Side-chain swaps in a nanobody against a GRAM domain-containing protein

The target is a GRAM domain-containing protein from Aliicoccus persicus: MDLTQYGKPLHRGSANVWKRGEPVRGKLYLLEQALIHQQEGHHLRSDTFIIELKDVESVSFKNFLGFIPNGLLIKTMDGEAHSLVVNRRKNWKEKIDTQRQTLKQL

The starting nanobody, numbered sequentially along its chain, is: QVQLVESGGGLVQAGDSLRLSCAASGRTDSVIKLGWFRQAPGKERERVASIVTVFGSTDYADSVKGRFTISRDNAKRTLYLQMNTLKPEDTAVYYCAALASDTTIYWGQGTQVTVSS

Predicted complex (target, then binder):
């Protein structure tokens, strides 16, 4: 997938997305206007997950099993919620929220 | 540097339509969001409509939904605001704005729209 059509890449790293109780492995990309998760080993568009940053309502921490401190919960304004497992989740939240705030300036 | 110049304002009657234009020049490839704002006498400036550059997603103030349409022509580097079914409460100075990726906001000098009953 050519990510340059979505703007300048700002941050990337390995991430799991929880779907139907299972972690889906892949890469998470923060771009100027979007957050994109690209599933490993798949080339179909259905294996790519895109959130426009303007549609993000909140980014919060989620502890899996109540005590595993590696999760992010991303809520969107349409009522959907996405659970992610990332390294250095405080850094991810800070970077995502910075871009969200930039877009809200206008 | 981005320069913005609005045009198309004027005096119209309630129910009329008007189209505003905003010509952009300079380093416009760095712009990530564009918008129209308005300020009536004695009121704070308010957002009317906005459009993001990559996805083209739009947003509107509740007071103009269904009446106003924001659009852009990338080849002409021009942002438009189509204003239909104008009301006296739409009377304001209308400003074009651009948000650059470095977080700078550029403003035009504004164009007056006056809607008489």
């Amino acid at each position: 997938m050519d990510l340059t059509q979505y703007g300048k890449p700002l941050h990337r790293g390995s991430a799991n997305v929880w779907k139907r109780g299972e972690p889906v492995r892949g890469k998470l990309y923060l771009l100027e206007q979007a957050l994109i998760h690209q599933q490993e080993g798949h080339h179909l568009r259905s294996d790519t997950f895109i959130i426009e940053l303007k549609d993000v309502e909140s980014v919060s921490f989620k502890n899996f099993l109540g005590f595993i401190p590696n999760g992010l919960l991303i809520k969107t304004m349409d009522g959907e919620a996405h659970s992610l497992v990332v390294n250095r989740r405080k850094n991810w939240k800070e970077k995502i929220d910075t871009q969200r705030q930039t877009l809200k300036q206008l | 540097q981005v320069q913005l110049v609005e045009s198309g304002g004027g005096l119209v009657q309630a129910g009329d339509s008007l189209r505003l234009s905003c010509a952009a020049s300079g380093r416009t490839d760095s712009v990530i969001k564009l918008g129209w704002f308005r300020q009536a006498p004695g009121k704070e400036r308010e957002r009317v409509a906005s459009i993001v550059t990559v996805f083209g997603s739009t947003d509107y103030a509740d007071s103009v939904k269904g009446r106003f349409t924001i659009s852009r022509d990338n080849a002409k580097r021009t942002l438009y605001l189509q204003m239909n079914t104008l009301k006296p409460e739409d009377t304001a100075v209308y400003y074009c704005a651009a948000l650059a990726s470095d977080t700078t906001i550029y403003w035009g000098q504004g164009t007056q729209v006056t809607v008489s009953s």

All structures and binding outcomes here are computed predictions, not experimental measurements.

The first mutant carries V52S and V54R in the binder's CDR2, and is predicted to bind far less well than the starting design. V54 rests against target Y6 and Q33, while V52 only grazes Q33 and K54. A long, charged arginine may suit that spot poorly, but the mutant yields no reliable pose, and the two swaps cannot be separated.

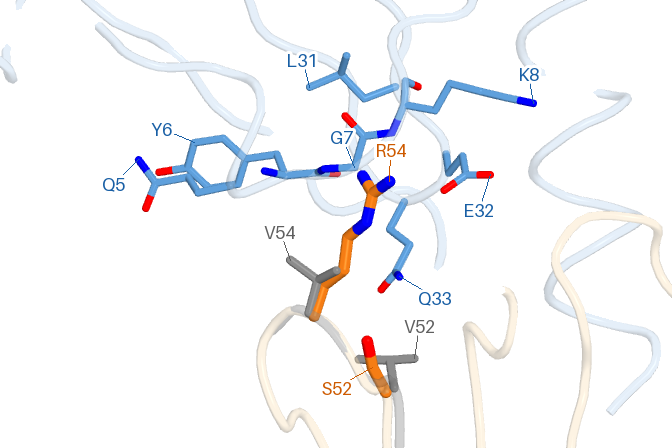
V54R and V52S laid onto the earlier pose near target Y6, E32 and Q33, with old side chains gray, new ones orange and target residues blue. Here and below, any dashes link polar atoms that lie close in one sampled model; a bond that most other predictions lack is treated as absent in the text.

With K33Y in CDR1, F55S in CDR2 and T103S in CDR3, the binder is expected to be a far looser partner. Binder K33 hydrogen-bonds to the backbone of target L103 and L106, F55 lies against Y6, Q33, A34 and E52, and T103 meets T102. The swaps remove an amine, a ring and a methyl group. Any of these could matter, and no dependable pose emerges.

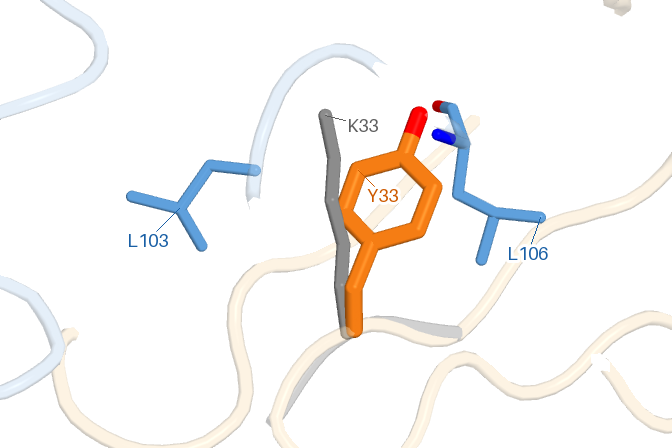
K33Y laid onto the earlier pose beside target L103 and L106.

Pairing L34Y in CDR1 with I105T in CDR3 stabilizes the modelled complex. Binder position 34 only brushes target L106, before and after. The smaller T105 gives up isoleucine's packing on target Q105 and most of its contact with L106, but binder L99 now reaches Q105, and the backbone of T103 hydrogen-bonds to it. This mutant becomes the running best, with both swaps carried forward.

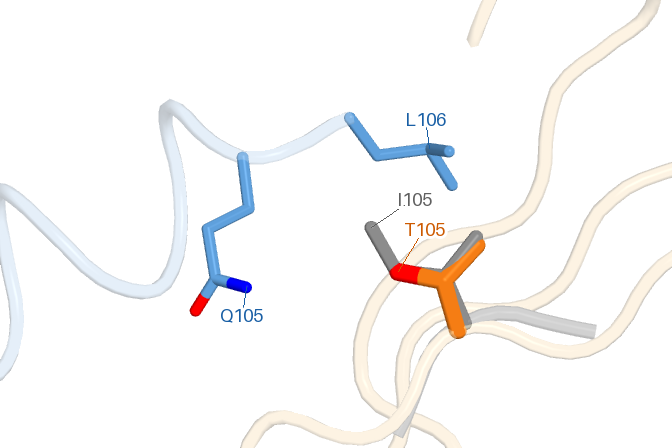
I105T beside target Q105 and L106.

The reverse swap, T105I, has a predicted effect that leaves binding comparable to the running best. Isoleucine regains packing on target L106, while binder L99 loses T102 and L103, and binder T103 loses its bond to Q105. Since either residue serves at 105, the earlier gain probably comes from Y34, though its faint target contact does not explain why. T105 stays.

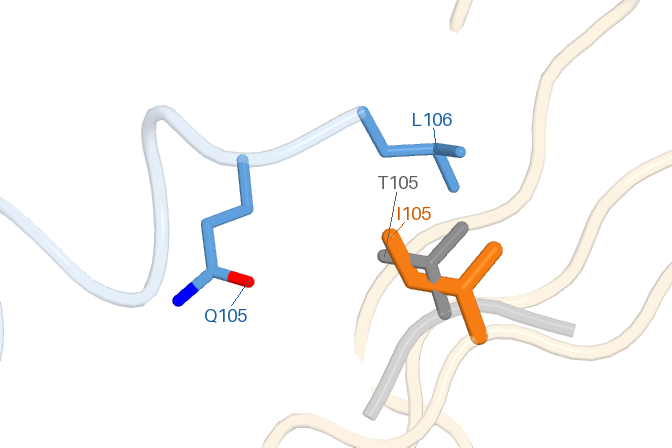
T105I beside target Q105 and L106.

K33V is likely a large setback. No reliable pose is found, and this time a single swap is responsible. Lysine can lay its carbon chain against target L106 while its amine donates hydrogen bonds to the backbone of L103 and L106. Valine has neither the reach nor the amine, which suggests that this arrangement anchors the binder.

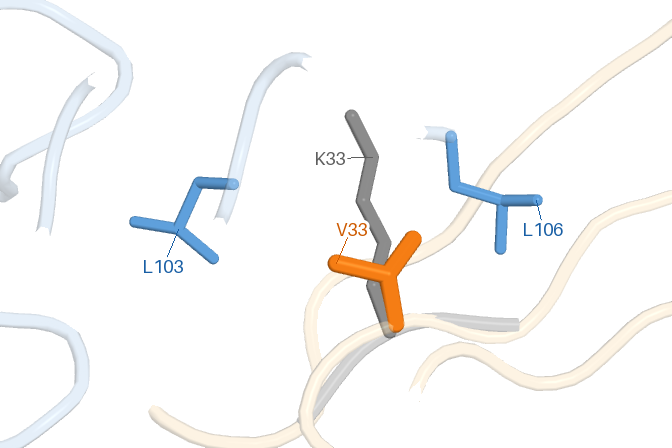
K33V laid onto the earlier pose beside target L103 and L106.

Against the target, the CDR1 mutant with I32Y, K33Y and Y34F is predicted to perform far worse than the running best. It has no trustworthy pose. Losing K33 may be enough to account for this, so little is learned about phenylalanine at 34, or about tyrosine where I32 nestles against target E32, Q33 and L103.

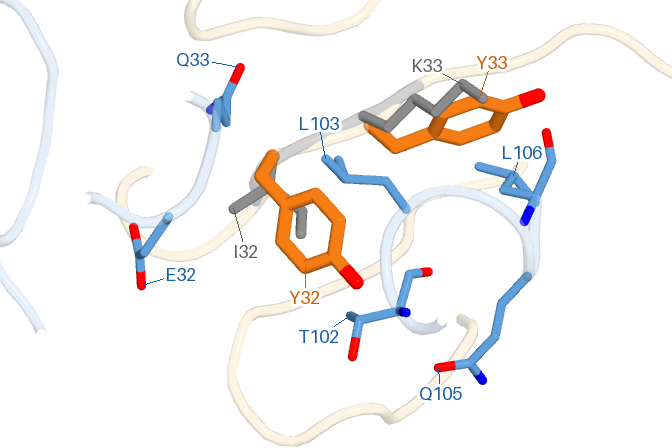
I32Y and K33Y laid onto the earlier pose near target E32, Q33, L103 and L106.

Carrying I32V and L99V, the binder falls far short of the running best in predicted binding. Each side chain loses a carbon. V32 no longer reaches target E32, and V99 keeps Q105 and L106 but loses T102 and L103 in the target's helix. Binder K33 gains a bond to the Q105 backbone but stops packing on L106. The shorter residues probably leave the interface underfilled.

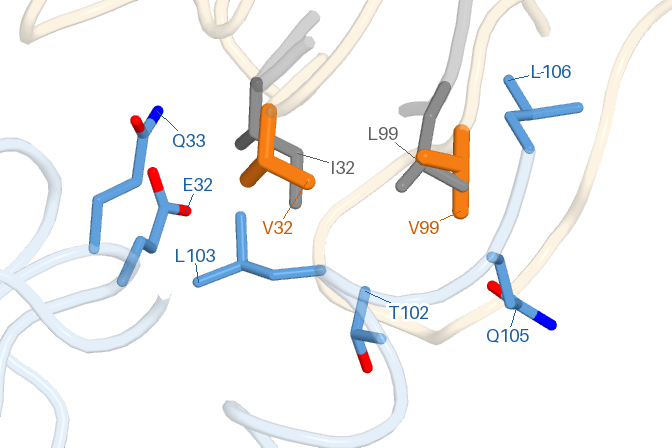
I32V and L99V among target E32, Q33, T102, L103, Q105 and L106.

Introducing Y34W makes the binder a looser partner in the model. Both rings make only glancing contact with target L106, so the contacts do not explain the drop. Tryptophan may be too bulky for its surroundings within the binder.

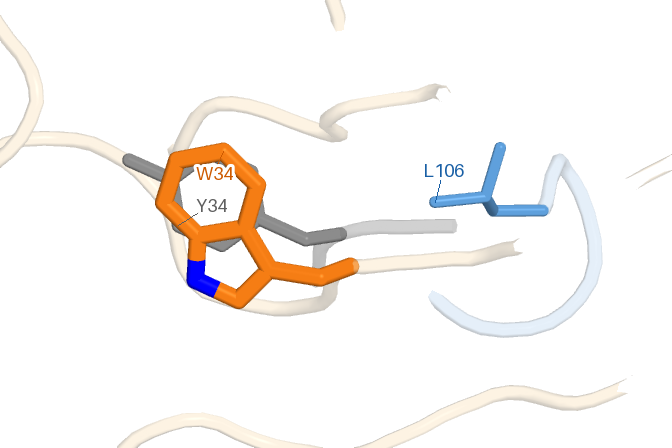
Y34W near target L106.

On its own, I32V destabilizes the predicted complex. V32 keeps target Q33 and L103 but again loses E32. Binder L99 and T103 also shed contacts, but the same losses accompany T105I at no evident cost, so the shorter reach at 32 is the likelier cause. The drop is smaller than with L99V included, suggesting that leucine's length at 99 matters too.

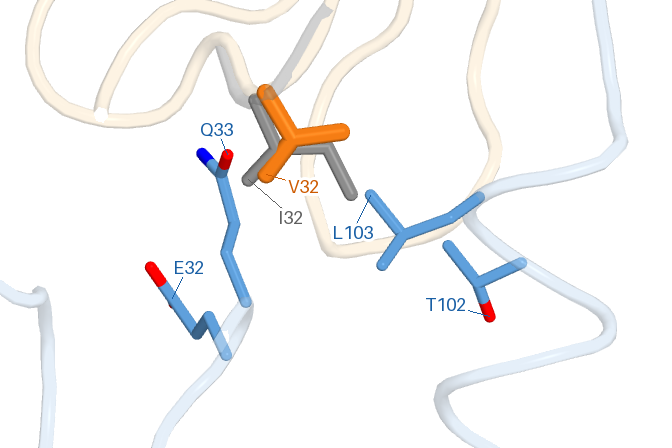
I32V beside target E32, Q33, T102 and L103.

The computed effect of V52D, F55M and L99M is binding far below the running best. No convincing pose remains. Aspartate brings a charge to the edge of target Q33 and K54, while flexible methionines replace the ring lying on Y6, A34 and I50 and the leucine lying on L103 and L106. Poorer shape matching is plausible, but no one swap can be blamed.

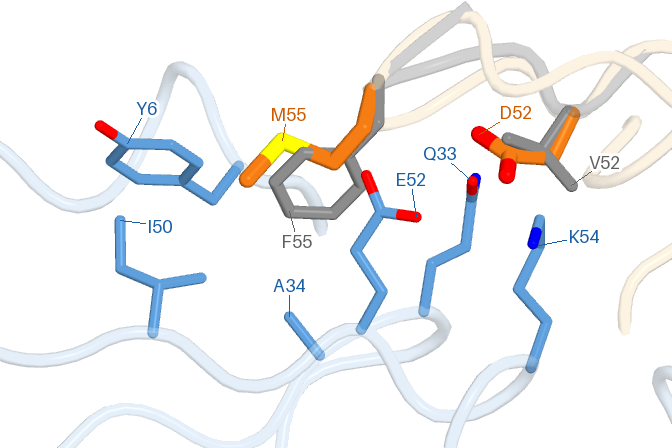
F55M and V52D laid onto the earlier pose near target Y6, Q33, A34, I50, E52 and K54.

Combining A98F and T103E in CDR3 is likely a major step back. Binder A98 scarcely meets target L106, while T103 sits against T102 and bonds to Q105 through its backbone. A large ring or a new charge might disturb the loop, but without a dependable pose this remains a guess.

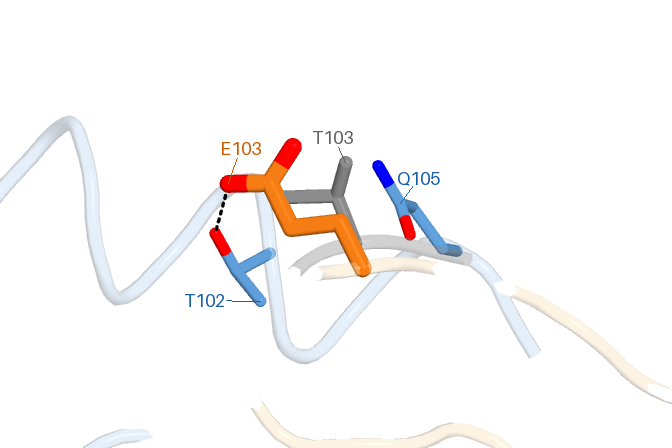
T103E beside target T102 and Q105.

The V52Y mutant is predicted to perform better than the running best. Where valine only skims target Q33 and K54, tyrosine packs against both and reaches L103. Binder D59 also forms a salt bridge with target K54. The ring appears to fill unused space and may steady the lysine for that pairing. Y52 is carried forward in the new running best.

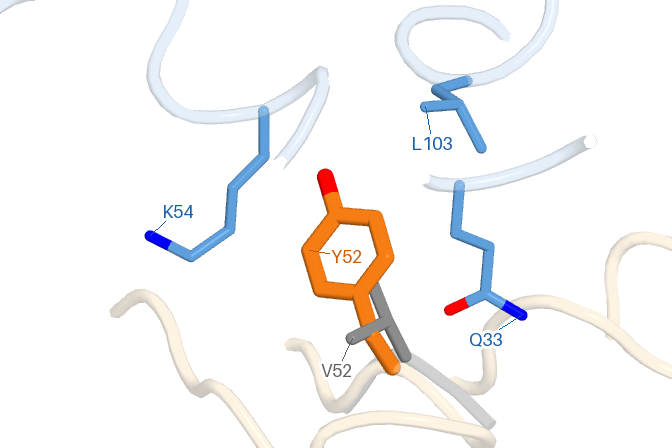
V52Y among target Q33, K54 and L103.

With I32M, S50N and V54H, the binder outperforms the running best in modelled binding. M32 keeps isoleucine's contacts with target E32, Q33 and L103, and N50 in CDR2 makes a faint new contact with L106. H54 preserves valine's contacts with Y6 and Q33 and adds a side-chain hydrogen bond to Q33, which the backbone of binder T53 now bonds to as well. Some packing is lost, including Y52 on target L103 and F55 on Q33. The richer bonding around Q33 may outweigh that, though no swap is isolated. All three join the running best.

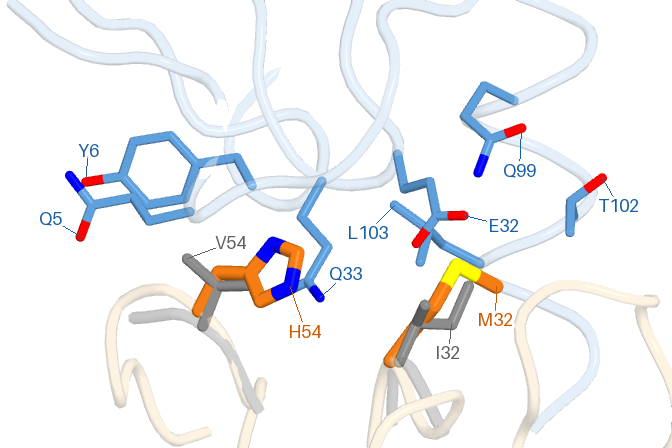
I32M and V54H near target Y6, E32, Q33 and L103.

Adding Y52F and F55W is expected to give the target a much looser partner. F52 packs on target K54 and L103, and W55 meets the same residues as F55. However, the D59 salt bridge disappears, as do the backbone bonds from binder T53 and H54 to Q33, despite new contacts at Q105 and L106. The missing hydroxyl or the larger ring may shift CDR2 out of place.

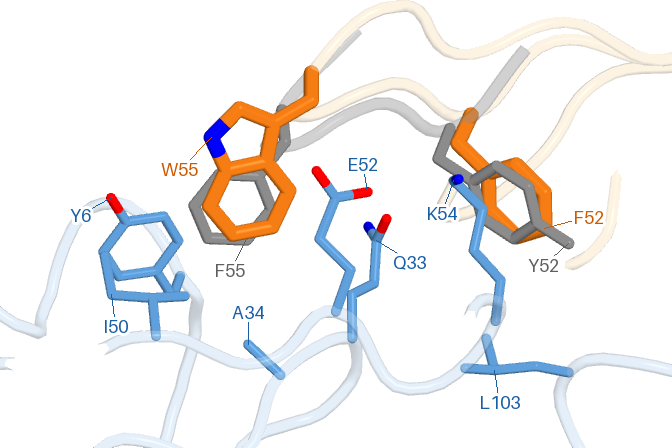
F55W and Y52F near target Y6, A34, I50, E52, K54 and L103.

Together, T53A, A97K and T103V strongly destabilize the computed complex. No reliable pose is obtained. Alanine at 53 in CDR2 cannot make threonine's side-chain bond to target Q33, lysine at 97 in CDR3 puts length and charge against the greasy L106, and valine removes a hydroxyl near target T102. Their separate costs are unknown.

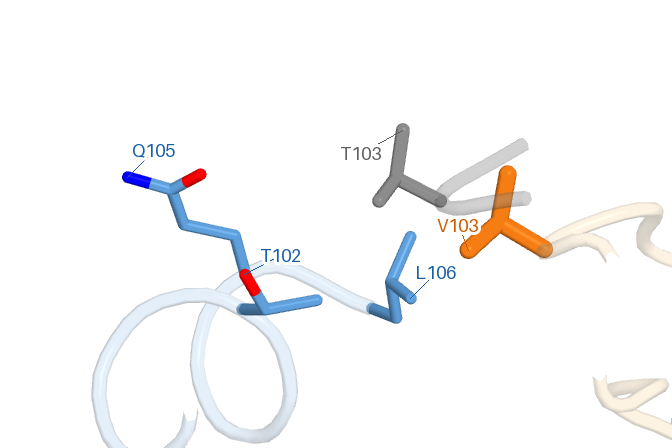
T103V near target T102, Q105 and L106.

For F55H, D59L and A97G, predicted binding is far below the running best. H55 hydrogen-bonds to target Y6 and still lies against it, but loses A34, I50 and E52. L59 cannot form the salt bridge with K54, and G97 retains little contact with L106. Binder T53 also loses both bonds to Q33. New contacts with target Q5 and Q105 apparently do not compensate.

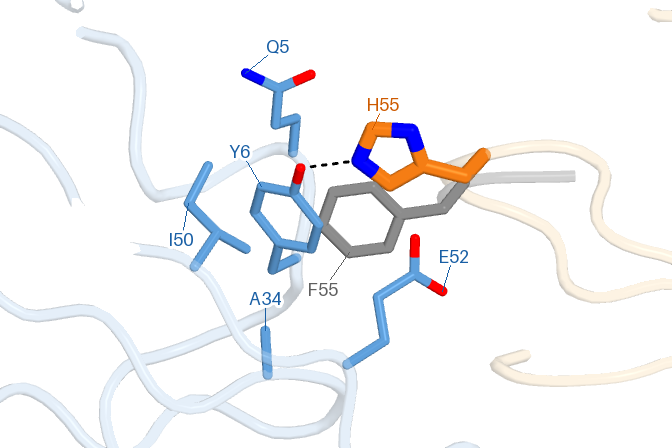
F55H near target Q5, Y6, A34, I50 and E52.

The overall best design carries I32M, L34Y, S50N, V52Y, V54H and I105T. It has a confidently modelled interface and is predicted to bind far better than the start: QVQLVESGGGLVQAGDSLRLSCAASGRTDSVMKYGWFRQAPGKERERVANIYTHFGSTDYADSVKGRFTISRDNAKRTLYLQMNTLKPEDTAVYYCAALASDTTTYWGQGTQVTVSS

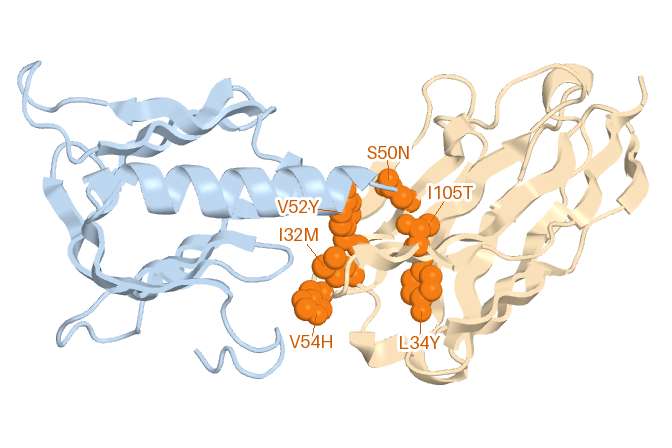
The whole final complex, with the target pale blue, the binder pale orange and the side chains that differ from the start as orange spheres.

The predictions favor a binder that surrounds target L103 and L106. Lysine at binder position 33 bonds to their backbone, and every mutant without it fares far worse. F37, A97, L99 and W107 supply nonpolar contact with L106. Position 32 favors an aliphatic side chain long enough to reach target E32, such as isoleucine or methionine. Tyrosine is preferred over tryptophan at 34, while 105 accepts threonine or isoleucine.

In CDR2, the predictions favor hydrogen-bonding residues at target Q33, supplied by T53 and H54, and tyrosine at 52 against target K54, with D59 providing the opposite charge. Phenylalanine at 55 covers target Y6, A34 and I50. Every replacement there belongs to a much poorer mutant, although always alongside other swaps. The changes to avoid are removing K33, shortening the side chains at 32 or 99, and giving up the polar contacts with target Q33 and K54 for extra packing elsewhere.